# Editing a minibinder against a LAGLIDADG domain-containing protein

The target is a homing endonuclease LAGLIDADG domain-containing protein from Acidiplasma, or possibly one domain of it.

Target sequence: MKGSIYRKRYILAYSENGDELDKYLFYSMGIKRKYRYKNYRIYLANQFNRNNVIKKIEYHGGRVEYVSGTLKKCKKILGSEIIKTLN

The site combines a strand region, where aromatic Y35 and Y37 lie among positively charged R33, K34, R36 and K38, with a helical surface, where L78, G79, I82, I83 and L86 form a nonpolar patch near K72, K75 and K76.

Starting binder, 84 residues: HIDKRELKKVILKLFEVVPEDVASIPELKDIIFSAMRELGVSGRQRRNFRRLFDQVLRRNRGKGIEPIDFFAQNIEALIRAALQ

This is the structural model for those sequences.
Amino acid sequence: MKGSIYRKRYILAYSENGDELDKYLFYSMGIKRKYRYKNYRIYLANQFNRNNVIKKIEYHGGRVEYVSGTLKKCKKILGSEIIKTLN
Amino acid sequence: HIDKRELKKVILKLFEVVPEDVASIPELKDIIFSAMRELGVSGRQRRNFRRLFDQVLRRNRGKGIEPIDFFAQNIEALIRAALQ
Repeated sequence: MKGSIYRKRYILAYSENGDELDKYLFYSMGIKRKYRYKNYRIYLANQFNRNNVIKKIEYHGGRVEYVSGTLKKCKKILGSEIIKTLN
Repeated sequence: HIDKRELKKVILKLFEVVPEDVASIPELKDIIFSAMRELGVSGRQRRNFRRLFDQVLRRNRGKGIEPIDFFAQNIEALIRAALQ
């Protein structure tokens, strides 16, 4: 088999320095942010660079909360994290 | 006290429908109102939401806040208050 099919990997992360994390991932790897809410960020990677993106997130003080093939699932997990704090 | 099931259902729906790049705070209000209507939130509670949203917006007039940041700062309190 020759040619690779890229599969999307959305990465839900928490970071107290999210704006700096956004810049770092974009300029160092071309990784685009697809959502932000408070200290949460969702980044778009693929199956080939996912682990490297996770490592860079964690190196820069972030915590990876969830990884999914769809943005919808990451946004659902984000919402679930928020509703845990509603009490 | 409010129905926490209804509160959670509304909040989860909002993460589904509110994009990061929402164009304006008035558009954000309309998106949320429509989501509440789709979920069957009562007319009284939706009107309460609009009234409370407008009050918070007036307090933040001139601050240049991005719509997604306005959403993040205010939505939990607004929905909780609207559903009372």

The binder meets this site through helix 1, the following loop and helix 4. Every edit is to the binder, and each candidate is made from the best design so far. All structures, and all gains, losses and ties in binding, are computed rather than measured.

## K to Q at position 4, L to D at 12, E to D at 66, F to S at 71

Q: Should this candidate be considered a gain-of-binding variant?

A: No, it is predicted to lose binding heavily, and it has no reliable placement on the target. Binder L12 had rested against target G79 and I83, and binder F71 against target Y37. Making both polar plausibly spoils that packing, though no edit is isolated.

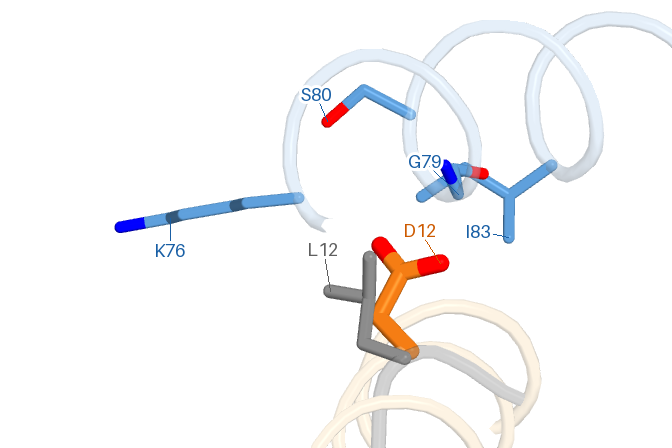
L to D at position 12, overlaid on the earlier pose, with the old side chain gray, the new one orange and target K76, G79, S80 and I83 blue. Here and below, any dashes link polar atoms that lie close in one sampled model; the text counts only contacts that most of the models share.

## E to Q at position 20, E to D at 76

Q: Is this a worse binder than the best design so far?

A: Yes, it is predicted to bind far worse. Binder loop position 20 trades salt bridges with target R33 and R36 for a hydrogen bond to the R36 backbone. In helix 4, binder D76 retains the contacts with target K38 and L86. Lost charge pairing may matter in this particular sequence, but the edits are not separated.

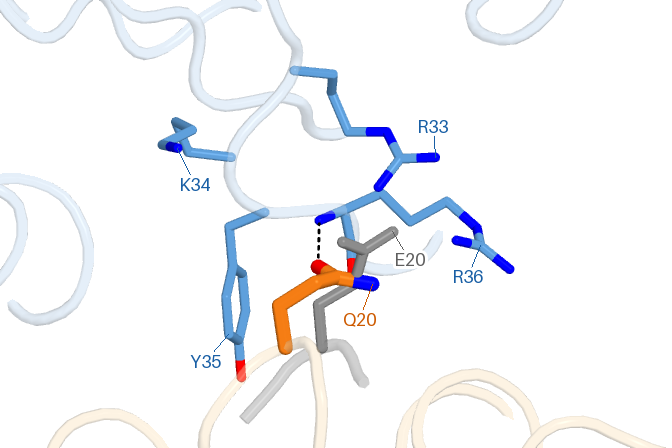
E to Q at position 20, beside target R33, K34, Y35 and R36.

## P to D at position 19, Q to M at 45

Q: Does binding get worse or better with this pair?

A: Much worse, the prediction says. Binder loop position 19, which only grazed target Y35, gains a salt bridge with target K75, while position 45 in helix 3 stays off the interface. These contacts do not explain the loss.

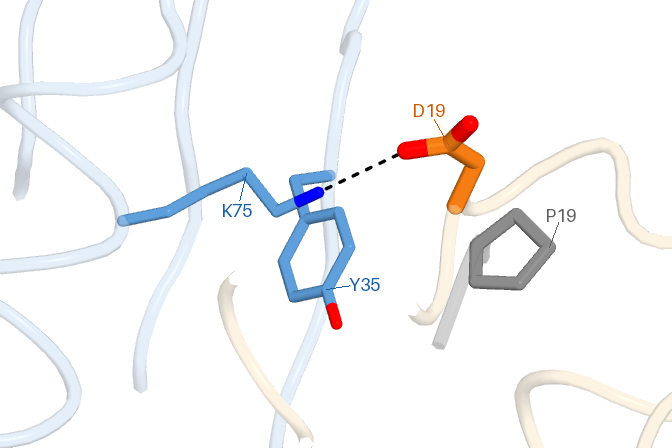
P to D at position 19, near target Y35 and K75.

## K to L at position 4, E to F at 20, F to L at 71, A to M at 72

Q: Do these edits amount to a gain of binding?

A: No, a large loss is predicted, with no dependable complex. Binder F20 cannot form the salt bridges to target R33 and R36, and binder positions 71 and 72, previously against target Y37, change shape. Either disturbance could contribute.

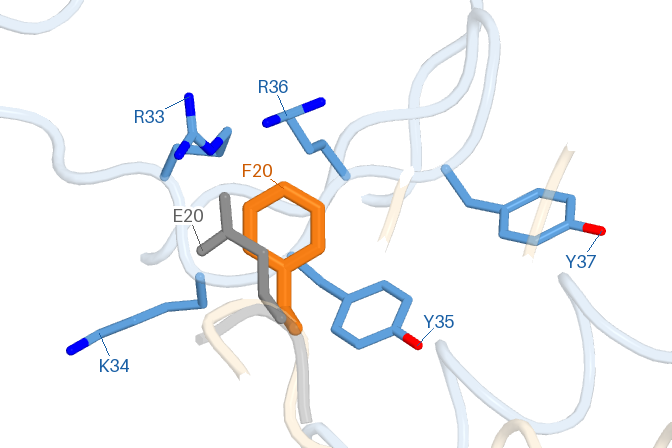
E to F at position 20, overlaid on the earlier pose beside target R33 through Y37.

## E to V at position 6, E to Q at 20, L to V at 39, Q to M at 45

Q: Is the binder worse after these edits?

A: No, it is predicted to bind better, and all four carry forward. Binder Q20 again touches target K34 and Y35 and hydrogen-bonds to the R36 backbone, while unedited binder E76 gains a hydrogen bond to target Y37. The other edited positions make no lasting target contact. Binder Q20 and M45 both appeared in losing candidates, so the accompanying edits seem to matter.

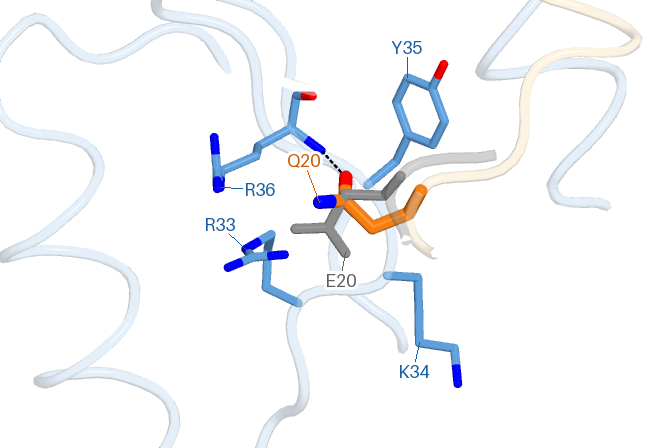
E to Q at position 20, with target R33 through R36.

## L to K at position 12, F to I at 15, D to P at 69

Q: Which way does binding move with this candidate?

A: Sharply down, as modelled. Binder K12 brings a charge to nonpolar target G79 and I83, and binder I15 keeps similar neighbours without an aromatic ring. Binder P69 gives up the salt bridge to target R36, and proline may also distort helix 4. Any of these could be costly.

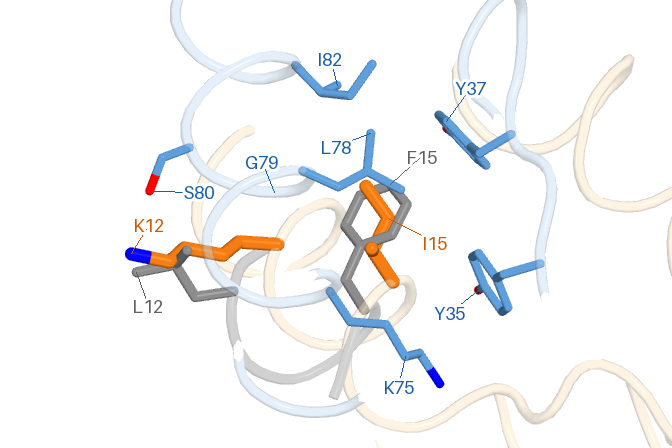
F to I at position 15 and L to K at 12, near target Y35, Y37, G79 and I82.

## F to W at position 15, P to L at 19, D to Y at 69

Q: Should this count as a gain-of-binding candidate?

A: No, predicted binding falls steeply, and the placement is uncertain. Binder F15 had nestled among target Y35, Y37, L78, G79 and I82, where tryptophan may be too bulky. Binder Y69 also lacks the charge that paired with target R36.

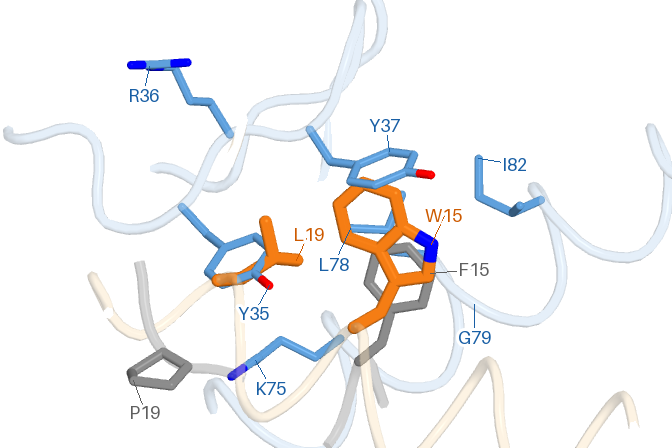
F to W at position 15 and P to L at 19, overlaid on the earlier pose near target Y35, Y37, K75 and I82.

## A to S at position 23, S to G at 34, N to D at 48

Q: Does this candidate bind worse than the best design so far?

A: No, it is expected to bind better, and all three edits are kept. They lie in a loop, helix 2 and helix 3, without persistent target contacts. Elsewhere, binder I11 gains packing with target G79 and I82, while binder L7 and F15 release target L86 and Y35, respectively. The benefit is presumably indirect.

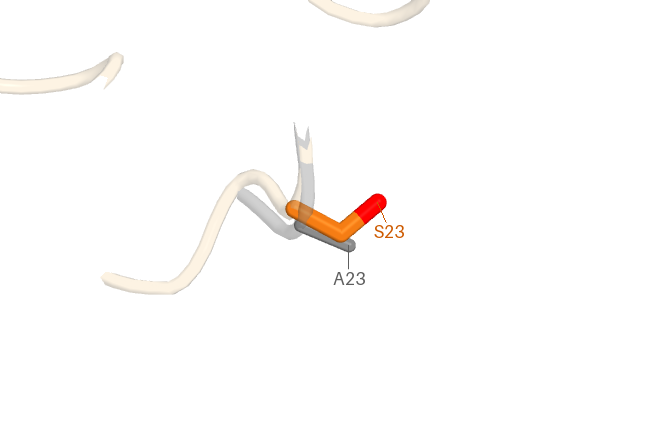
A to S at position 23, with no target residue near enough to draw.

## P to A at position 19, A to V at 72, E to K at 76

Q: Is binding better or worse with these edits?

A: Far worse, by prediction, with no trustworthy pose. Binder E76 had formed a salt bridge with target K38 and a hydrogen bond with target Y37. Lysine there could repel K38, and branched binder V72 might crowd the tyrosine.

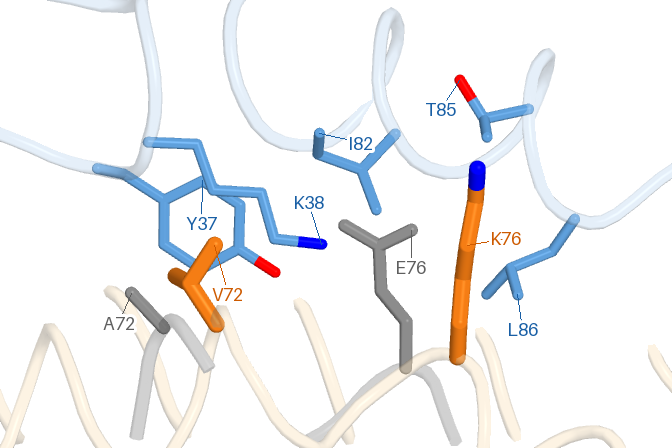
E to K at position 76 and A to V at 72, overlaid on the earlier pose near target Y37, K38 and L86.

## L to W at position 12, E to R at 16

Q: Does this helix 1 variant gain binding?

A: No, the computed loss is large. Binder W12 adds contacts with target K76 and S80, but binder R16 puts positive charge beside target K72, and binder I11 leaves target I82. Repulsion or bulk may outweigh the new contacts.

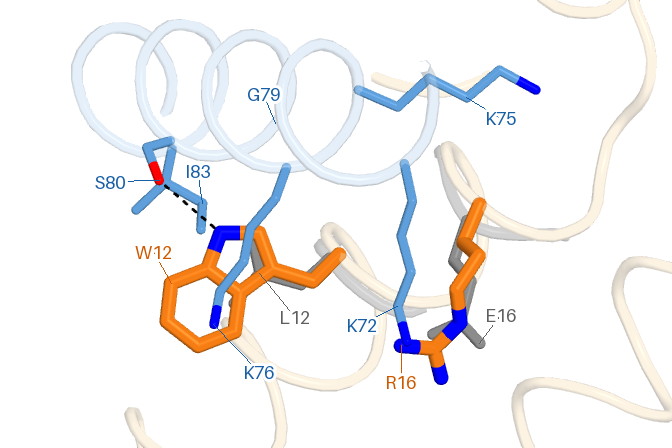
L to W at position 12 and E to R at 16, near target K72, K76, S80 and I83.

## G to D at position 64, E to D at 76

Q: Does this pair make a worse binder?

A: No, predicted binding improves, and both edits carry forward. Binder loop position 64 stays off the interface. The shorter binder D76 keeps the salt bridge to target K38 but gives up target Y37, I82 and L86. Meanwhile binder I11 loses some packing, binder L7 and K8 reach target L86, and K8 hydrogen-bonds to target N87. This rearrangement may help, but D76 also appeared in a losing candidate and cannot take sole credit.

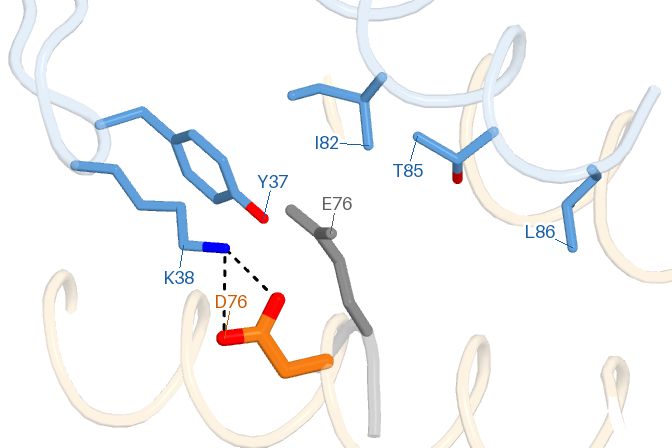
E to D at position 76, beside target Y37, K38, I82 and L86.

## L to A at position 12, E to D at 16, E to N at 66, I to L at 68

Q: Does binding strengthen or weaken here?

A: It is predicted to weaken greatly, leaving the complex unresolved. Binder A12 is probably too small to cover target G79 and I83 as leucine did. Reshaping binder I68, which lay against target R36, may also contribute.

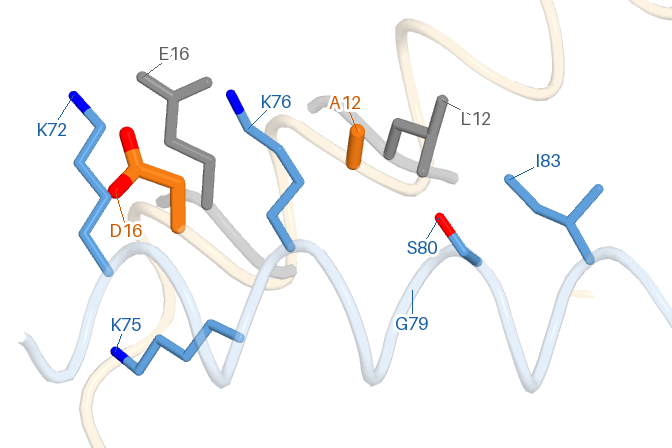
L to A at position 12 and E to D at 16, near target K72, K75, G79 and I83.

## I to F at position 11, E to Q at 16

Q: Is this a gain-of-binding variant?

A: No, modelled binding is far poorer. In helix 1, F11 spreads across target I82, I83 and L86, and Q16 hydrogen-bonds to the backbone of target K72. However, binder K8 loses target L86 and N87, and binder L12 loses target I83. The larger ring may displace its neighbours.

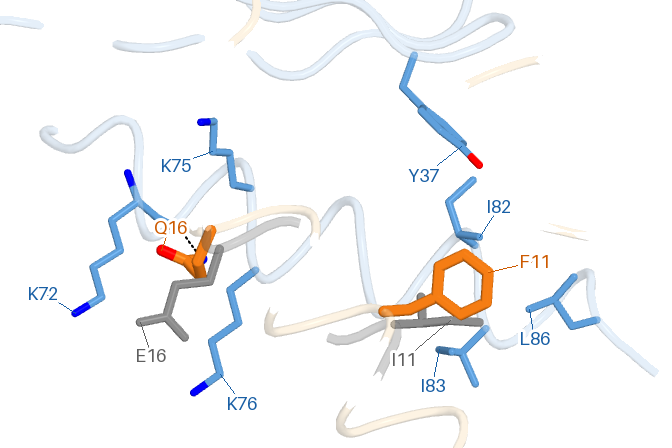
I to F at position 11 and E to Q at 16, near target K72, I82, I83 and L86.

## V to I at position 6, P to D at 19

Q: Is this binder worse than the best design so far?

A: No, it is predicted to bind about the same, and neither edit is kept. Binder position 6 remains off the interface, while binder D19 again pairs with target K75. Neither candidate with this salt bridge improves, perhaps because burying charges or losing proline's rigidity offsets it.

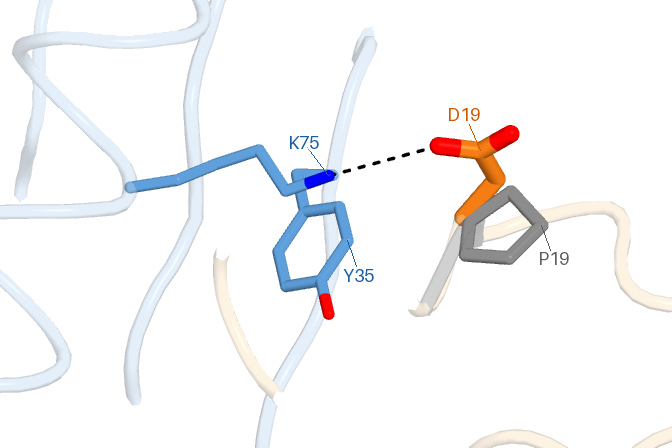
P to D at position 19, beside target Y35 and K75.

## Q to D at position 20, M to Q at 45, D to S at 69

Q: Do these edits help or hurt binding?

A: They are predicted to hurt badly, and no clear pose emerges. Binder Q20 had hydrogen-bonded to target R33 and the backbone of Y35 and R36. Aspartate is shorter and lacks glutamine's hydrogen-bond donor, and binder S69 cannot form a salt bridge with target R36. Both edits may loosen the hold on the strand.

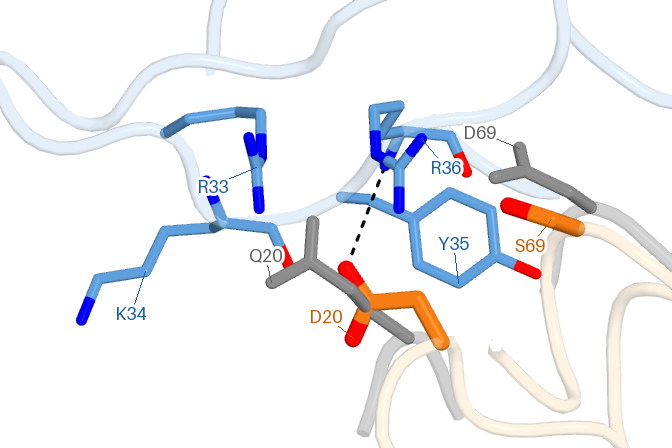
Q to D at position 20 and D to S at 69, near target R33 through R36.

## P to R at position 19, Q to I at 20, E to I at 66, L to R at 83

Q: Should a gain of binding be expected?

A: No, a large loss is expected, without a credible bound arrangement. Binder I20 cannot make side-chain hydrogen bonds, binder R19 could repel target K75, and binder R83 replaces a leucine that met target L86. Their separate effects are unknown.

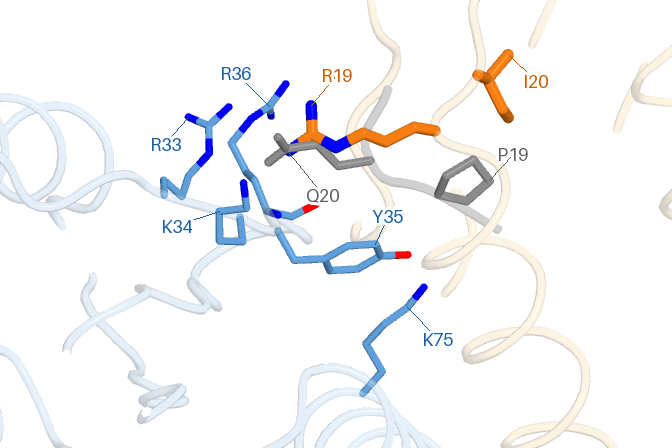
Q to I at position 20 and P to R at 19, overlaid on the earlier pose near target R33, Y35, R36 and K75.

## L to Q at position 7, F to A at 15, P to F at 19, D to Y at 76

Q: Do these edits leave a worse binder?

A: Yes, far worse by prediction, and its position on the target is uncertain. The binder loses the F15 ring spanning the target's strand and helix, the L7 side chain against target L86, and the D76 charge facing target K38. Each is a plausible contributor.

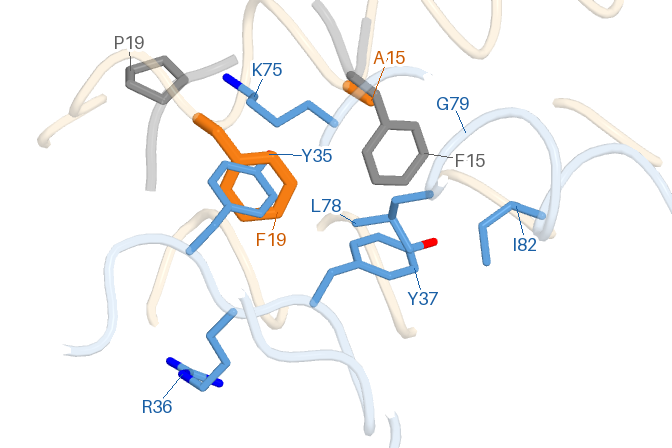
F to A at position 15 and P to F at 19, overlaid on the earlier pose near target Y35, Y37, K75 and I82.

## What this target wants from a binder

The overall best design is predicted to bind far better than the start. It carries E to V at position 6, E to Q at 20, A to S at 23, S to G at 34, L to V at 39, Q to M at 45, N to D at 48, G to D at 64 and E to D at 76.

Final sequence: HIDKRVLKKVILKLFEVVPQDVSSIPELKDIIFGAMREVGVSGRMRRDFRRLFDQVLRRNRGKDIEPIDFFAQNIDALIRAALQ

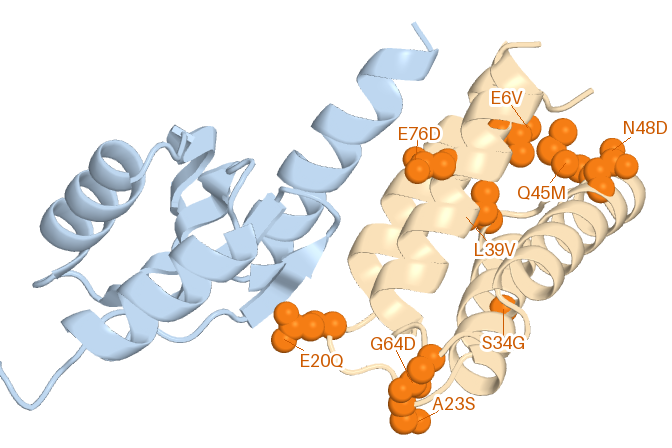
The final complex, with the target pale blue, the binder pale orange and side chains that differ from the start as orange spheres.

The predictions favor keeping the binder's nonpolar face: F15 between the target's tyrosines and helix, aliphatic L7, I11, L12, I79 and L83 over target G79, I83 and L86, and F71, A72 and I75 against target Y37. Around that face, they favor binder Q20 hydrogen-bonding to the strand, binder K8 reaching target N87, and acidic binder positions 69 and 76 opposite target R36 and K38. Every improvement also includes edits away from the interface, so those positions deserve attention.

The predictions disfavor candidates that resize the central nonpolar side chains or make them polar, remove those two acids, or place positive charge near the target's lysines, although these lessons all come from combined edits. An added contact alone does not promise better predicted binding.